Reading a nanobody interface on a bacterial glutaredoxin

The surface this nanobody covers runs from a pair of strands across the neighbouring helices to the C-terminal tail of the target, a bacterial glutaredoxin. It mixes hydrophobic side chains with acidic and other polar groups.

Target sequence: MAKVRMYCTRFCPYCIMAIRLLTKKGQEIEKIFVDDDPSLRDHMIEESQGRTTVPQIFIDEAHIGGYTDMVQLDHNDALDSLLTAEAAI

Starting nanobody: EVQLVESGGGLVQAGGSLGLSCSASGLISSIIRMGWYRQAPGKQREFVARILDSGSIRYADTVKGRFTISRDNAKNTVYLQMNSLKPEDTAVYYCSSILRPYGTYWGQGTLVTVSS

A model of the two together, with the target as the first chain:
């Protein structure tokens, strides 16, 4: 399985939904909570090409985007191949 | 509309080398992954190599040490350098890409034939 890292806040609905989707696929998630931490928030923005919202999701350090981006990739059968890092068939 | 176009296929003798390229064109918002798959006659399409926009690279075990994937982000182009080719490498090679948020796109394929 690929390494998944996610910037989030504790009560963000999209963060909760993103965690549920990835957990349902059996994926472990490194969660980085940016609540009350300006330096982590700045780091998130730098890595996320200027995006300021949570969640921001990374798979093997590739920037996937937010929850809606990830859901769209999943609906298009692209998310599983990113998580397994192997076959697209 | 996004299109992937492969080039560089052809006939080569065993032990030889061949370079493939694949260019993405059309409306492109974000490329997450570019990669190569191949399909030999009568077999399922199989993974060869992929490179993520992070620079993370993976190869199938059957090609490690012989094939090298690289990319030119300014041109939205991925390359596959194939060395020490074997008859078992004969296949149609397909370029693939994952574009956030749209999903996976495929090229038409380019035939590589490795003769003994």
């Amino acid at each position: 399985m690929a390494k998944v890292r996610m910037y989030c806040t504790r009560f963000c609905p999209y963060c909760i939904m993103a965690i549920r989707l990835l957990t349902k696929k059996g994926q472990e998630i490194e969660k980085i909570f940016v609540d009350d931490d300006p330096s982590l928030r700045d780091h998130m923005i730098e890595e996320s090409q200027g995006r300021t919202t949570v969640p921001q999701i990374f798979i093997d350090e590739a920037h996937i985007g937010g929850y809606t981006d990830m859901v769209q990739l999943d609906h298009n059968d692209a998310l599983d191949s990113l998580l397994t890092a192997e076959a697209a068939i | 509309e996004v299109q992937l176009v492969e080039s560089g296929g052809g006939l080569v003798q065993a032990g030889g080398s061949l370079g493939l390229s694949c260019s993405a064109s059309g409306l492109i918002s974000s490329i997450i992954r570019m990669g190569w798959y191949r399909q030999a006659p009568g077999k399922q399409r199989e993974f060869v190599a992929r490179i993520l926009d992070s620079g993370s690279i993976r190869y199938a075990d059957t090609v490690k040490g012989r094939f090298t994937i690289s990319r030119d982000n300014a041109k939205n182009t991925v390359y596959l350098q194939m060395n020490s080719l074997k008859p078992e490498d004969t296949a149609v090679y397909y370029c693939s890409s994952i574009l956030r948020p749209y999903g996976t796109y495929w090229g038409q394929g380019t035939l590589v034939t490795v003769s003994s």

Residues are numbered sequentially along each chain, without an antibody numbering scheme. All structures and binding effects here are computed rather than measured, and they may be mistaken. Each candidate carries one or more replacements in the binder and is compared with the reference, the best design so far, which at first is the starting nanobody.

Following S54L and S56Y in CDR2, the binder is predicted to hold the target far less tightly. In the reference, Ser54 hydrogen bonds to the backbone of target Asp60 and lies against Glu61 and Ala62, while Ser56 only grazes Asp60. The candidate has no reliable pose. Leucine lacks a hydroxyl and both new residues are bulkier, so lost bonding or crowding may be responsible.

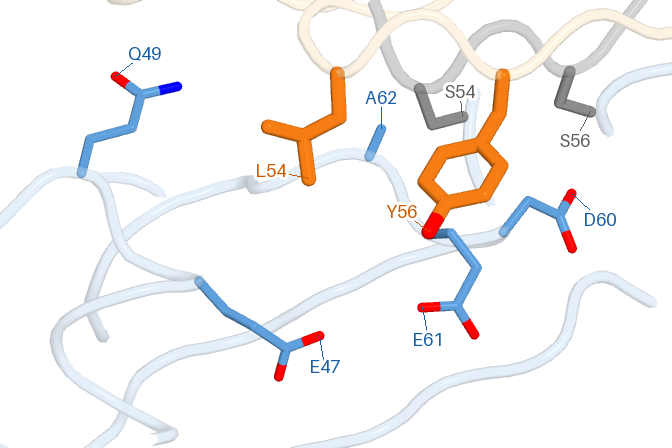
S54L and S56Y near target Asp60, Glu61 and Ala62, with old side chains gray, new ones orange and target residues blue. Dashes in these pictures mark polar contacts in a single prediction; the text follows the consensus of the predictions, so the two can differ.

In silico, the affinity of the Y102R candidate is on par with the reference. This CDR3 position hydrogen bonds to target Asn76 through its own backbone, and does so with either residue. That probably explains why an aromatic ring and a charged chain serve equally well. The reference stays.

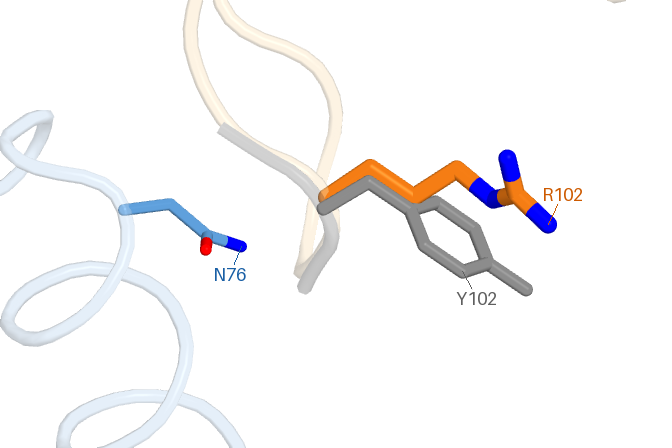
Y102R beside target Asn76.

With L52G and D53N in CDR2, predicted binding suffers badly. Binder Leu52 normally rests on target Ala62, and Asp53 just brushes Ala62 and His63. No dependable pose emerges for the candidate. Glycine removes a hydrophobic contact and may loosen the loop, but its effect cannot be separated from the loss of charge next door.

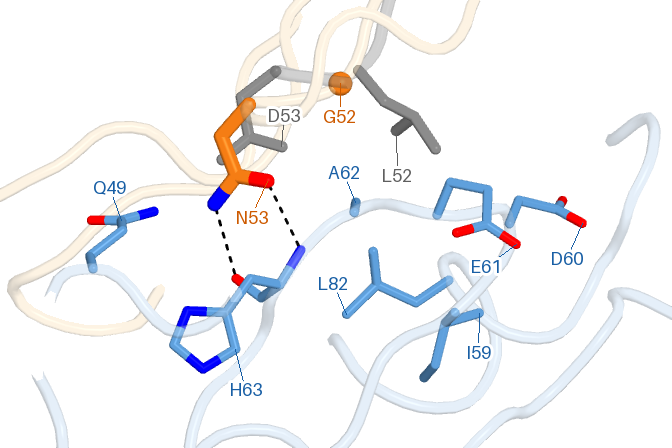
L52G and D53N near target Ala62 and His63.

The R33L replacement in CDR1 is expected to hurt binding. Arginine and leucine both pack against target Leu82, and binder Ser56 even gains contact with Asp60. The contacts do not explain the decline.

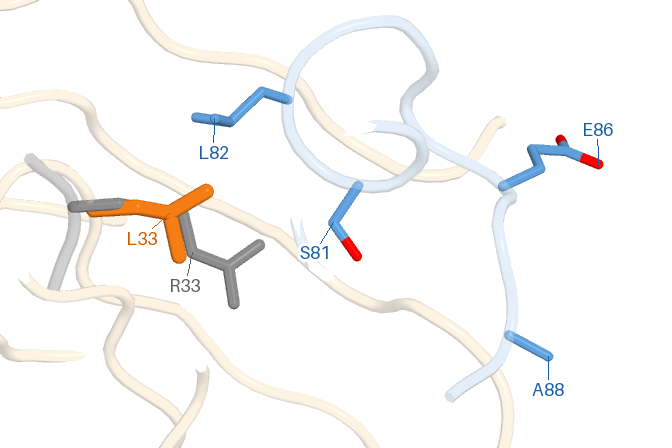
R33L near target Ser81, Leu82 and Glu86.

Versus the reference, the I98Q candidate is predicted to be the weaker binder. Ile98 in CDR3 sits on target Ala78 and Leu82; glutamine keeps only Leu82, and the pose shifts. Binder Arg33 finds a salt bridge with Glu86 and Tyr37 a hydrogen bond to the Ala85 backbone, but Arg50 trades its Asp60 salt bridge for a backbone bond, and Ser54 loses its bond to Asp60. A polar amide seems a poor match for this hydrophobic patch.

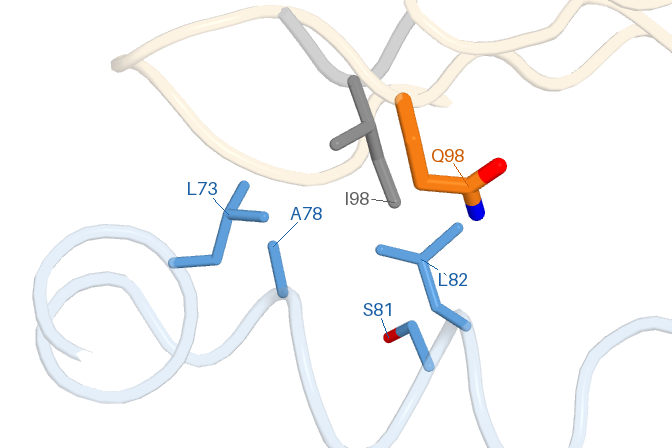
I98Q facing target Ala78 and Leu82.

Following R33T in CDR1 and P101N in CDR3, the binder is expected to bind about as tightly as the reference. Threonine hardly reaches target Leu82. Pro101 lies on target Asp69 and Gln72 with a backbone hydrogen bond to Asn76, whereas asparagine makes a backbone bond to Gln72. Meanwhile binder Arg50 gains hydrogen bonds to the backbone of Ser81 and Leu82, and Ile32 leaves Leu82. Gains and losses may cancel, and neither replacement is kept.

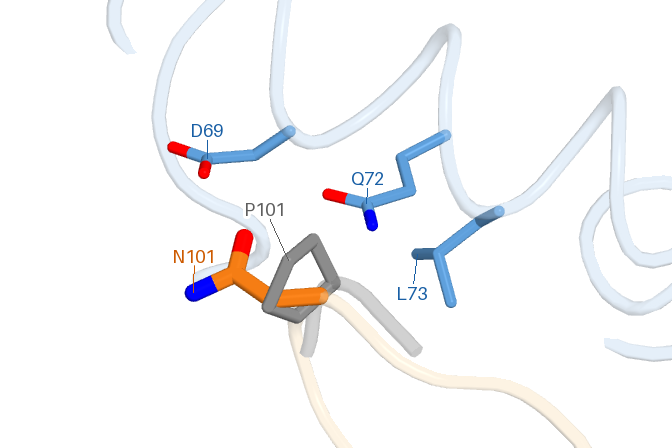
P101N near target Asp69, Gln72 and Leu73.

In silico, the affinity of the candidate with I32Y and R33K falls far below the reference. In CDR1, Ile32 normally touches target Ile64 and Leu82, and Arg33 also meets Leu82. The candidate cannot be placed with confidence. Tyrosine may be too large for this hydrophobic spot, although the lysine could contribute too.

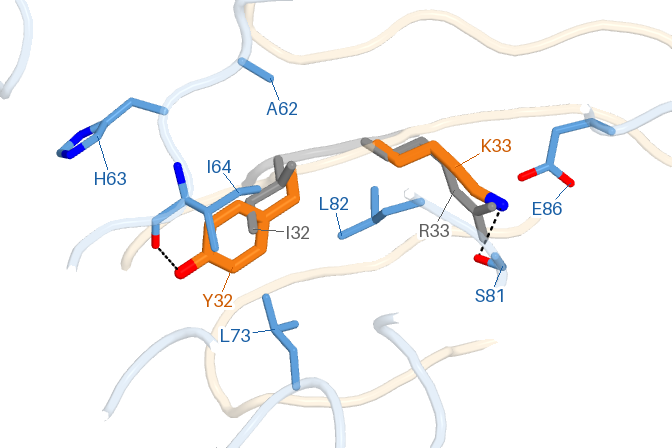
I32Y and R33K near target Ile64 and Leu82.

With R50N in CDR2 and R100Y in CDR3, modelled binding suffers severely. Arg50 gives up its salt bridge with target Asp60, and asparagine merely skims Ala85. Arg100 gives up a hydrogen bond to the His63 backbone, and its packing on Ile64 and Asp69 fades to a light touch. Removing a positive charge from beside target Arg51 evidently does not compensate, though we cannot say which replacement costs more.

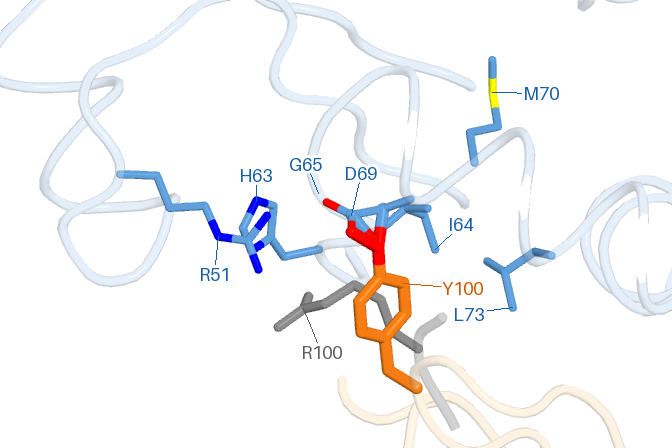
R100Y among target Arg51, His63, Ile64 and Asp69.

The R33M replacement is predicted to help binding. Methionine touches target Leu82 more lightly than arginine does, but binder Arg50 now packs on Leu82 and hydrogen bonds to the backbone of Ser81 and Leu82. Since leucine at position 33 fares worse, hydrophobicity alone is no explanation. A flexible, unbranched, neutral chain may let its neighbours settle better. This candidate becomes the reference.

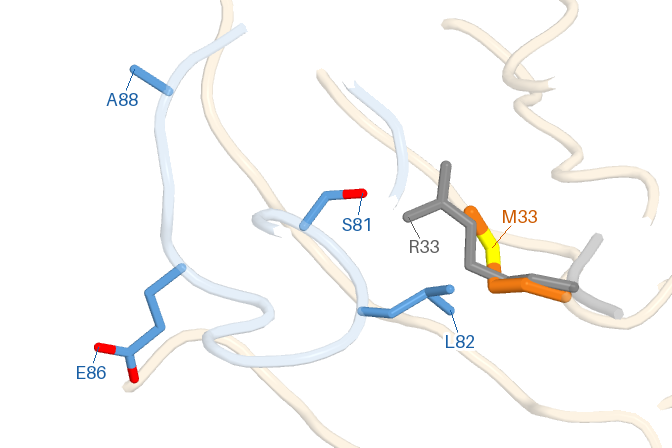
R33M near target Ser81, Leu82 and Glu86.

Versus this new reference, the R58Y candidate is probably the weaker binder, according to the prediction. Arg58 in CDR2 forms a salt bridge with target Asp60 and lies against Ala2 and Ala85. Tyrosine offers Asp60 a hydrogen bond and packs on Ala85 and Ala87, while binder Arg50 loses its own salt bridge to Asp60. A neutral hydroxyl appears to be an inadequate substitute for positive charge here.

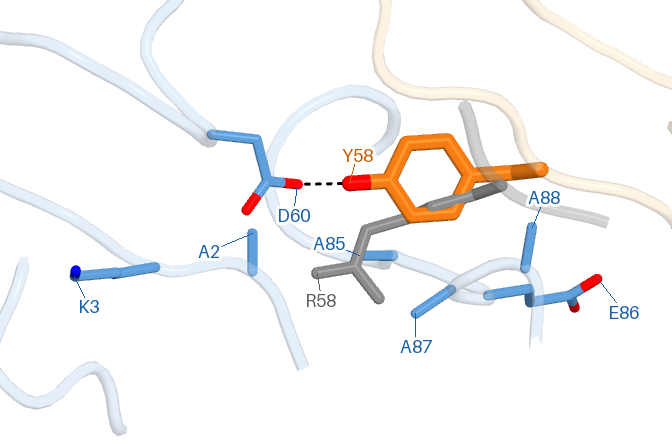
R58Y near target Asp60, Ala85 and Ala87.

Following L99I in CDR3, the binder is predicted to bind less tightly. Leucine only brushes target Leu73, and isoleucine has no lasting contact. Elsewhere, binder Ile32 loses Leu82 and Arg100 loses a hydrogen bond to His63. Branching closer to the backbone may alter the loop's shape, which would let a nearly noncontacting residue affect its neighbours.

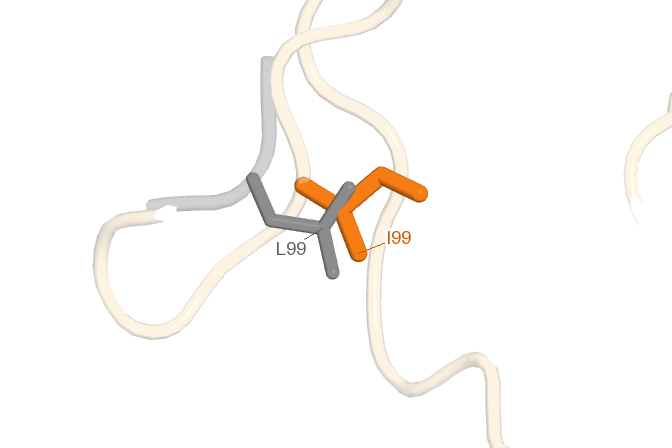
L99I, with no target residue close enough to be drawn.

In silico, the affinity of the G103D candidate declines relative to the reference. Gly103 in CDR3 lies lightly against target Leu73, Asn76 and Ala78, whereas aspartate makes no stable contact. Binder Tyr102 picks up contacts with Ile64, Asp69 and Gln72, and Arg50 loses its bond to Ser81. The loop seems to rearrange, perhaps because a charged side chain fits poorly where there was none.

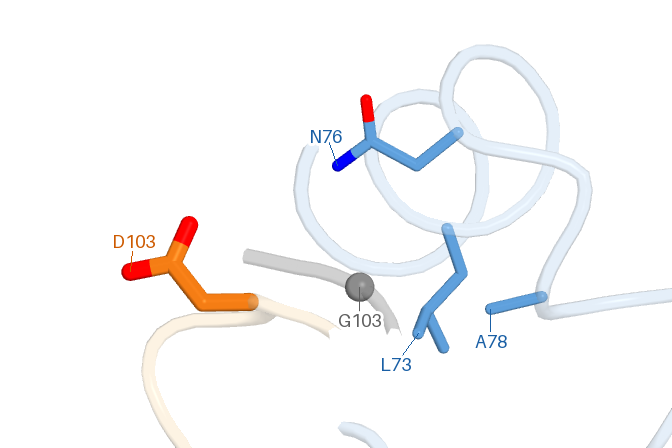
G103D near target Leu73, Asn76 and Ala78.

With P101G in CDR3, predicted binding improves. Proline packs on target Asp69 and Gln72, while glycine only grazes these and Leu73. Binder Ile32 and Phe47 lose contact with Leu82 and Glu86 respectively, but Arg100 is no longer close to the like charge of target Arg51. A freer backbone may ease that repulsion, although the same separation occurs in candidates that do not improve, so it cannot be the whole reason. This candidate, carrying R33M and P101G, becomes the reference.

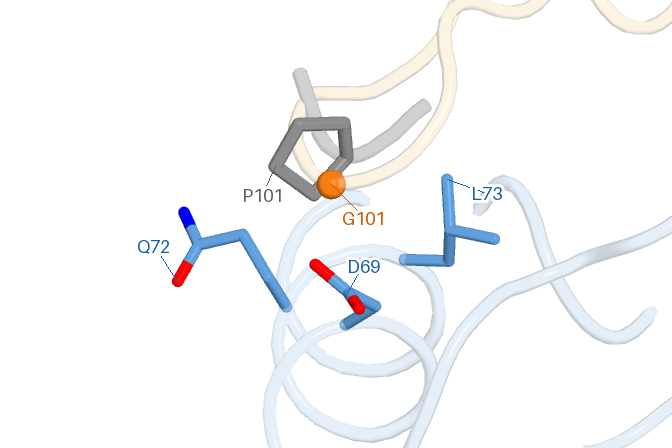
P101G near target Asp69, Gln72 and Leu73.

Together, the S54Y and S56N replacements are expected to hurt binding. Tyrosine loses the hydrogen bond from Ser54 to the backbone of target Asp60 and only skims Glu61. Asparagine weakens the contact that Ser56 now makes with Asp60, and binder Arg50 lets go of Ser81 and Leu82. As with the earlier pair at these positions, the result suggests that small serines fit this target loop better than larger residues.

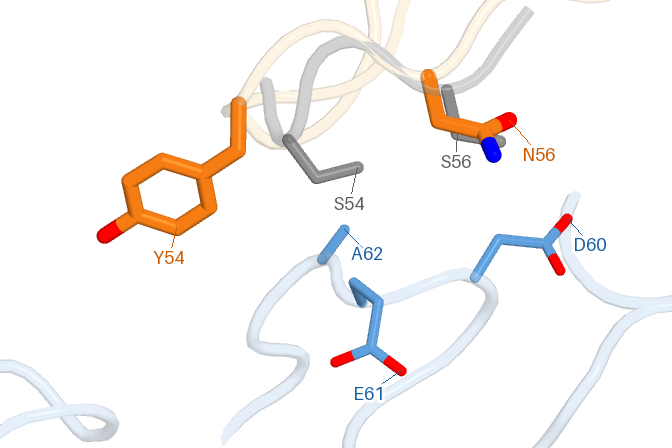
S54Y and S56N beside target Asp60, Glu61 and Ala62.

Versus the reference, the I28T candidate is predicted to be an equally good binder. Neither residue at this CDR1 position keeps contact with the target, which probably explains the tolerance. Some packing changes elsewhere, with binder Ile32 regaining Leu82 and Arg45 leaving Ile89. The replacement is not carried forward.

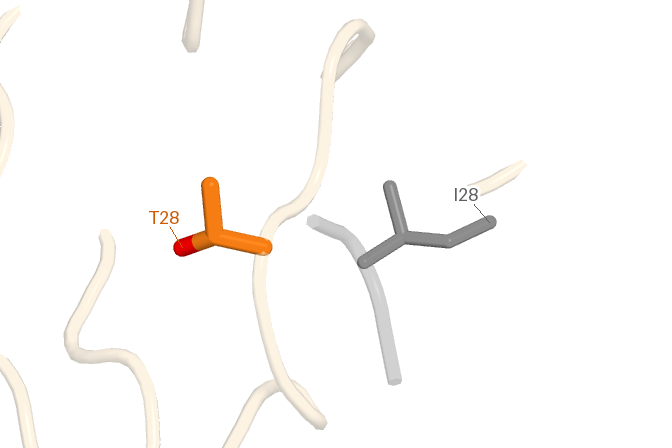
I28T, with the old binder laid onto the new pose and no target residue close enough to be drawn.

Following R58T in CDR2 and I98F in CDR3, the binder is expected to bind much less tightly. The candidate has no trustworthy pose. Threonine cannot reproduce the salt bridge from Arg58 to target Asp60, and phenylalanine may crowd Ala78 and Leu82, where Ile98 rests. Either could account for the loss.

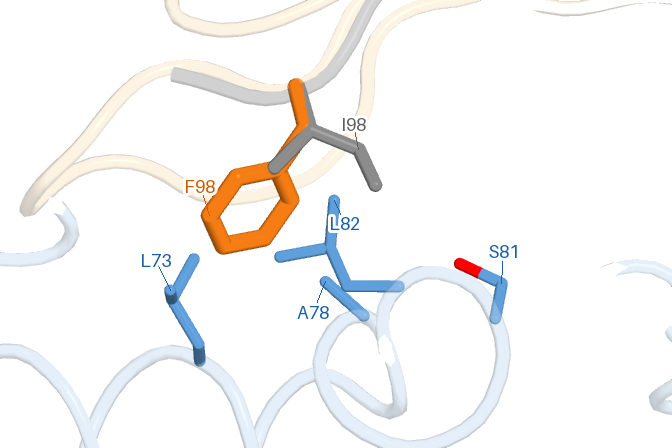
I98F near target Ala78 and Leu82, with the variant laid onto the earlier design's pose.

In silico, the affinity of the I98L candidate drops steeply relative to the reference. The packing of Ile98 on target Ala78 and Leu82 gives way to no reliable pose at all. Leucine has the same size and similar hydrophobicity, so the position appears to need isoleucine's particular shape, either to fit the target or to support CDR3.

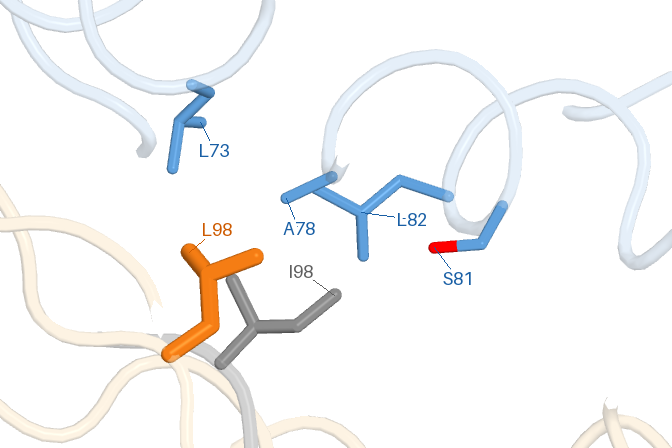
I98L near target Ala78 and Leu82.

With Y102R and T104R in CDR3, computed binding improves. Position 102 keeps its backbone hydrogen bond to target Asn76. Thr104 barely reaches Asp77 and Ala78, but the longer arginine hydrogen bonds to Ser81. Binder Phe47 regains Glu86, while Arg50 releases Ser81 and Leu82. Because Y102R alone is neutral in the starting design, T104R is the likelier source of the gain, though it is never tested alone. Both replacements are kept.

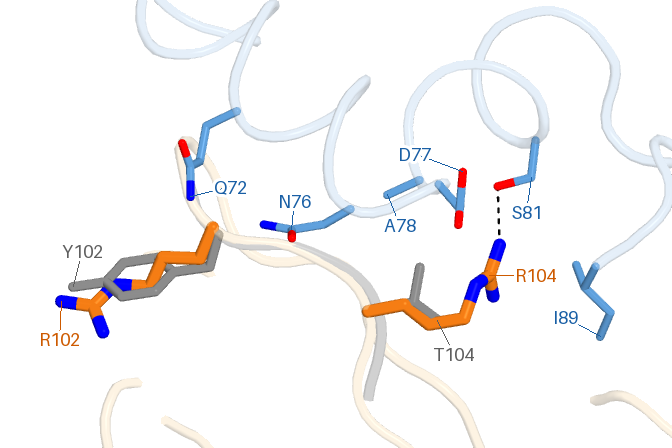
Y102R and T104R near target Asn76, Asp77, Ala78 and Ser81.

That candidate is the best design overall. It carries R33M, P101G, Y102R and T104R, has a confidently modelled interface, and is predicted to bind far better than the starting nanobody.

Final sequence: EVQLVESGGGLVQAGGSLGLSCSASGLISSIIMMGWYRQAPGKQREFVARILDSGSIRYADTVKGRFTISRDNAKNTVYLQMNSLKPEDTAVYYCSSILRGRGRYWGQGTLVTVSS

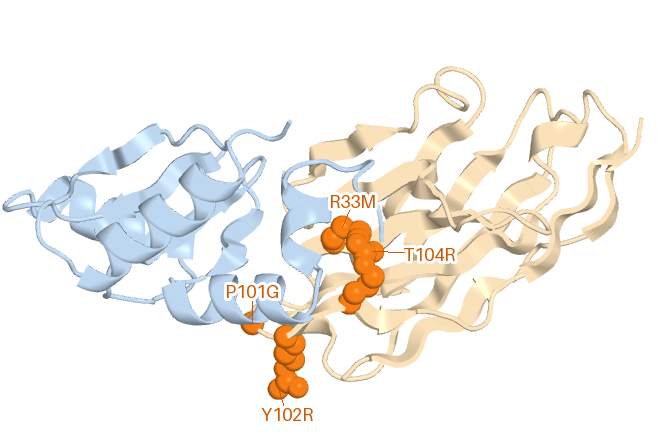
The final complex, with the target pale blue, the binder pale orange and the side chains that differ from the start as orange spheres.

Against this target, the predictions favor positive charge facing Asp60, supplied by binder Arg50 and Arg58, together with a small hydrogen bonding serine at 54 and leucine at 52 against Ala62. The hydrophobic surface of target Ile64, Ala78 and Leu82 is best met by binder Ile32, Met33 and especially Ile98. Binder Arg100 bonds to the His63 backbone, and the framework residues Tyr37, Arg45, Phe47 and Trp106 cover the target's tail, though these four are untested.

In the rest of CDR3, the predictions favor leucine at 99, glycine at 101 and 103, and arginines at 102 and 104, the latter reaching target Ser81. Binder positions 28 and 102 tolerate the changes tried. The models argue against enlarging the serines at 54 and 56 together, removing the charges that face Asp60, and placing aspartate at 103. They also argue against assuming that similar side chains are interchangeable, since exchanging leucine and isoleucine lowers predicted binding at both 98 and 99.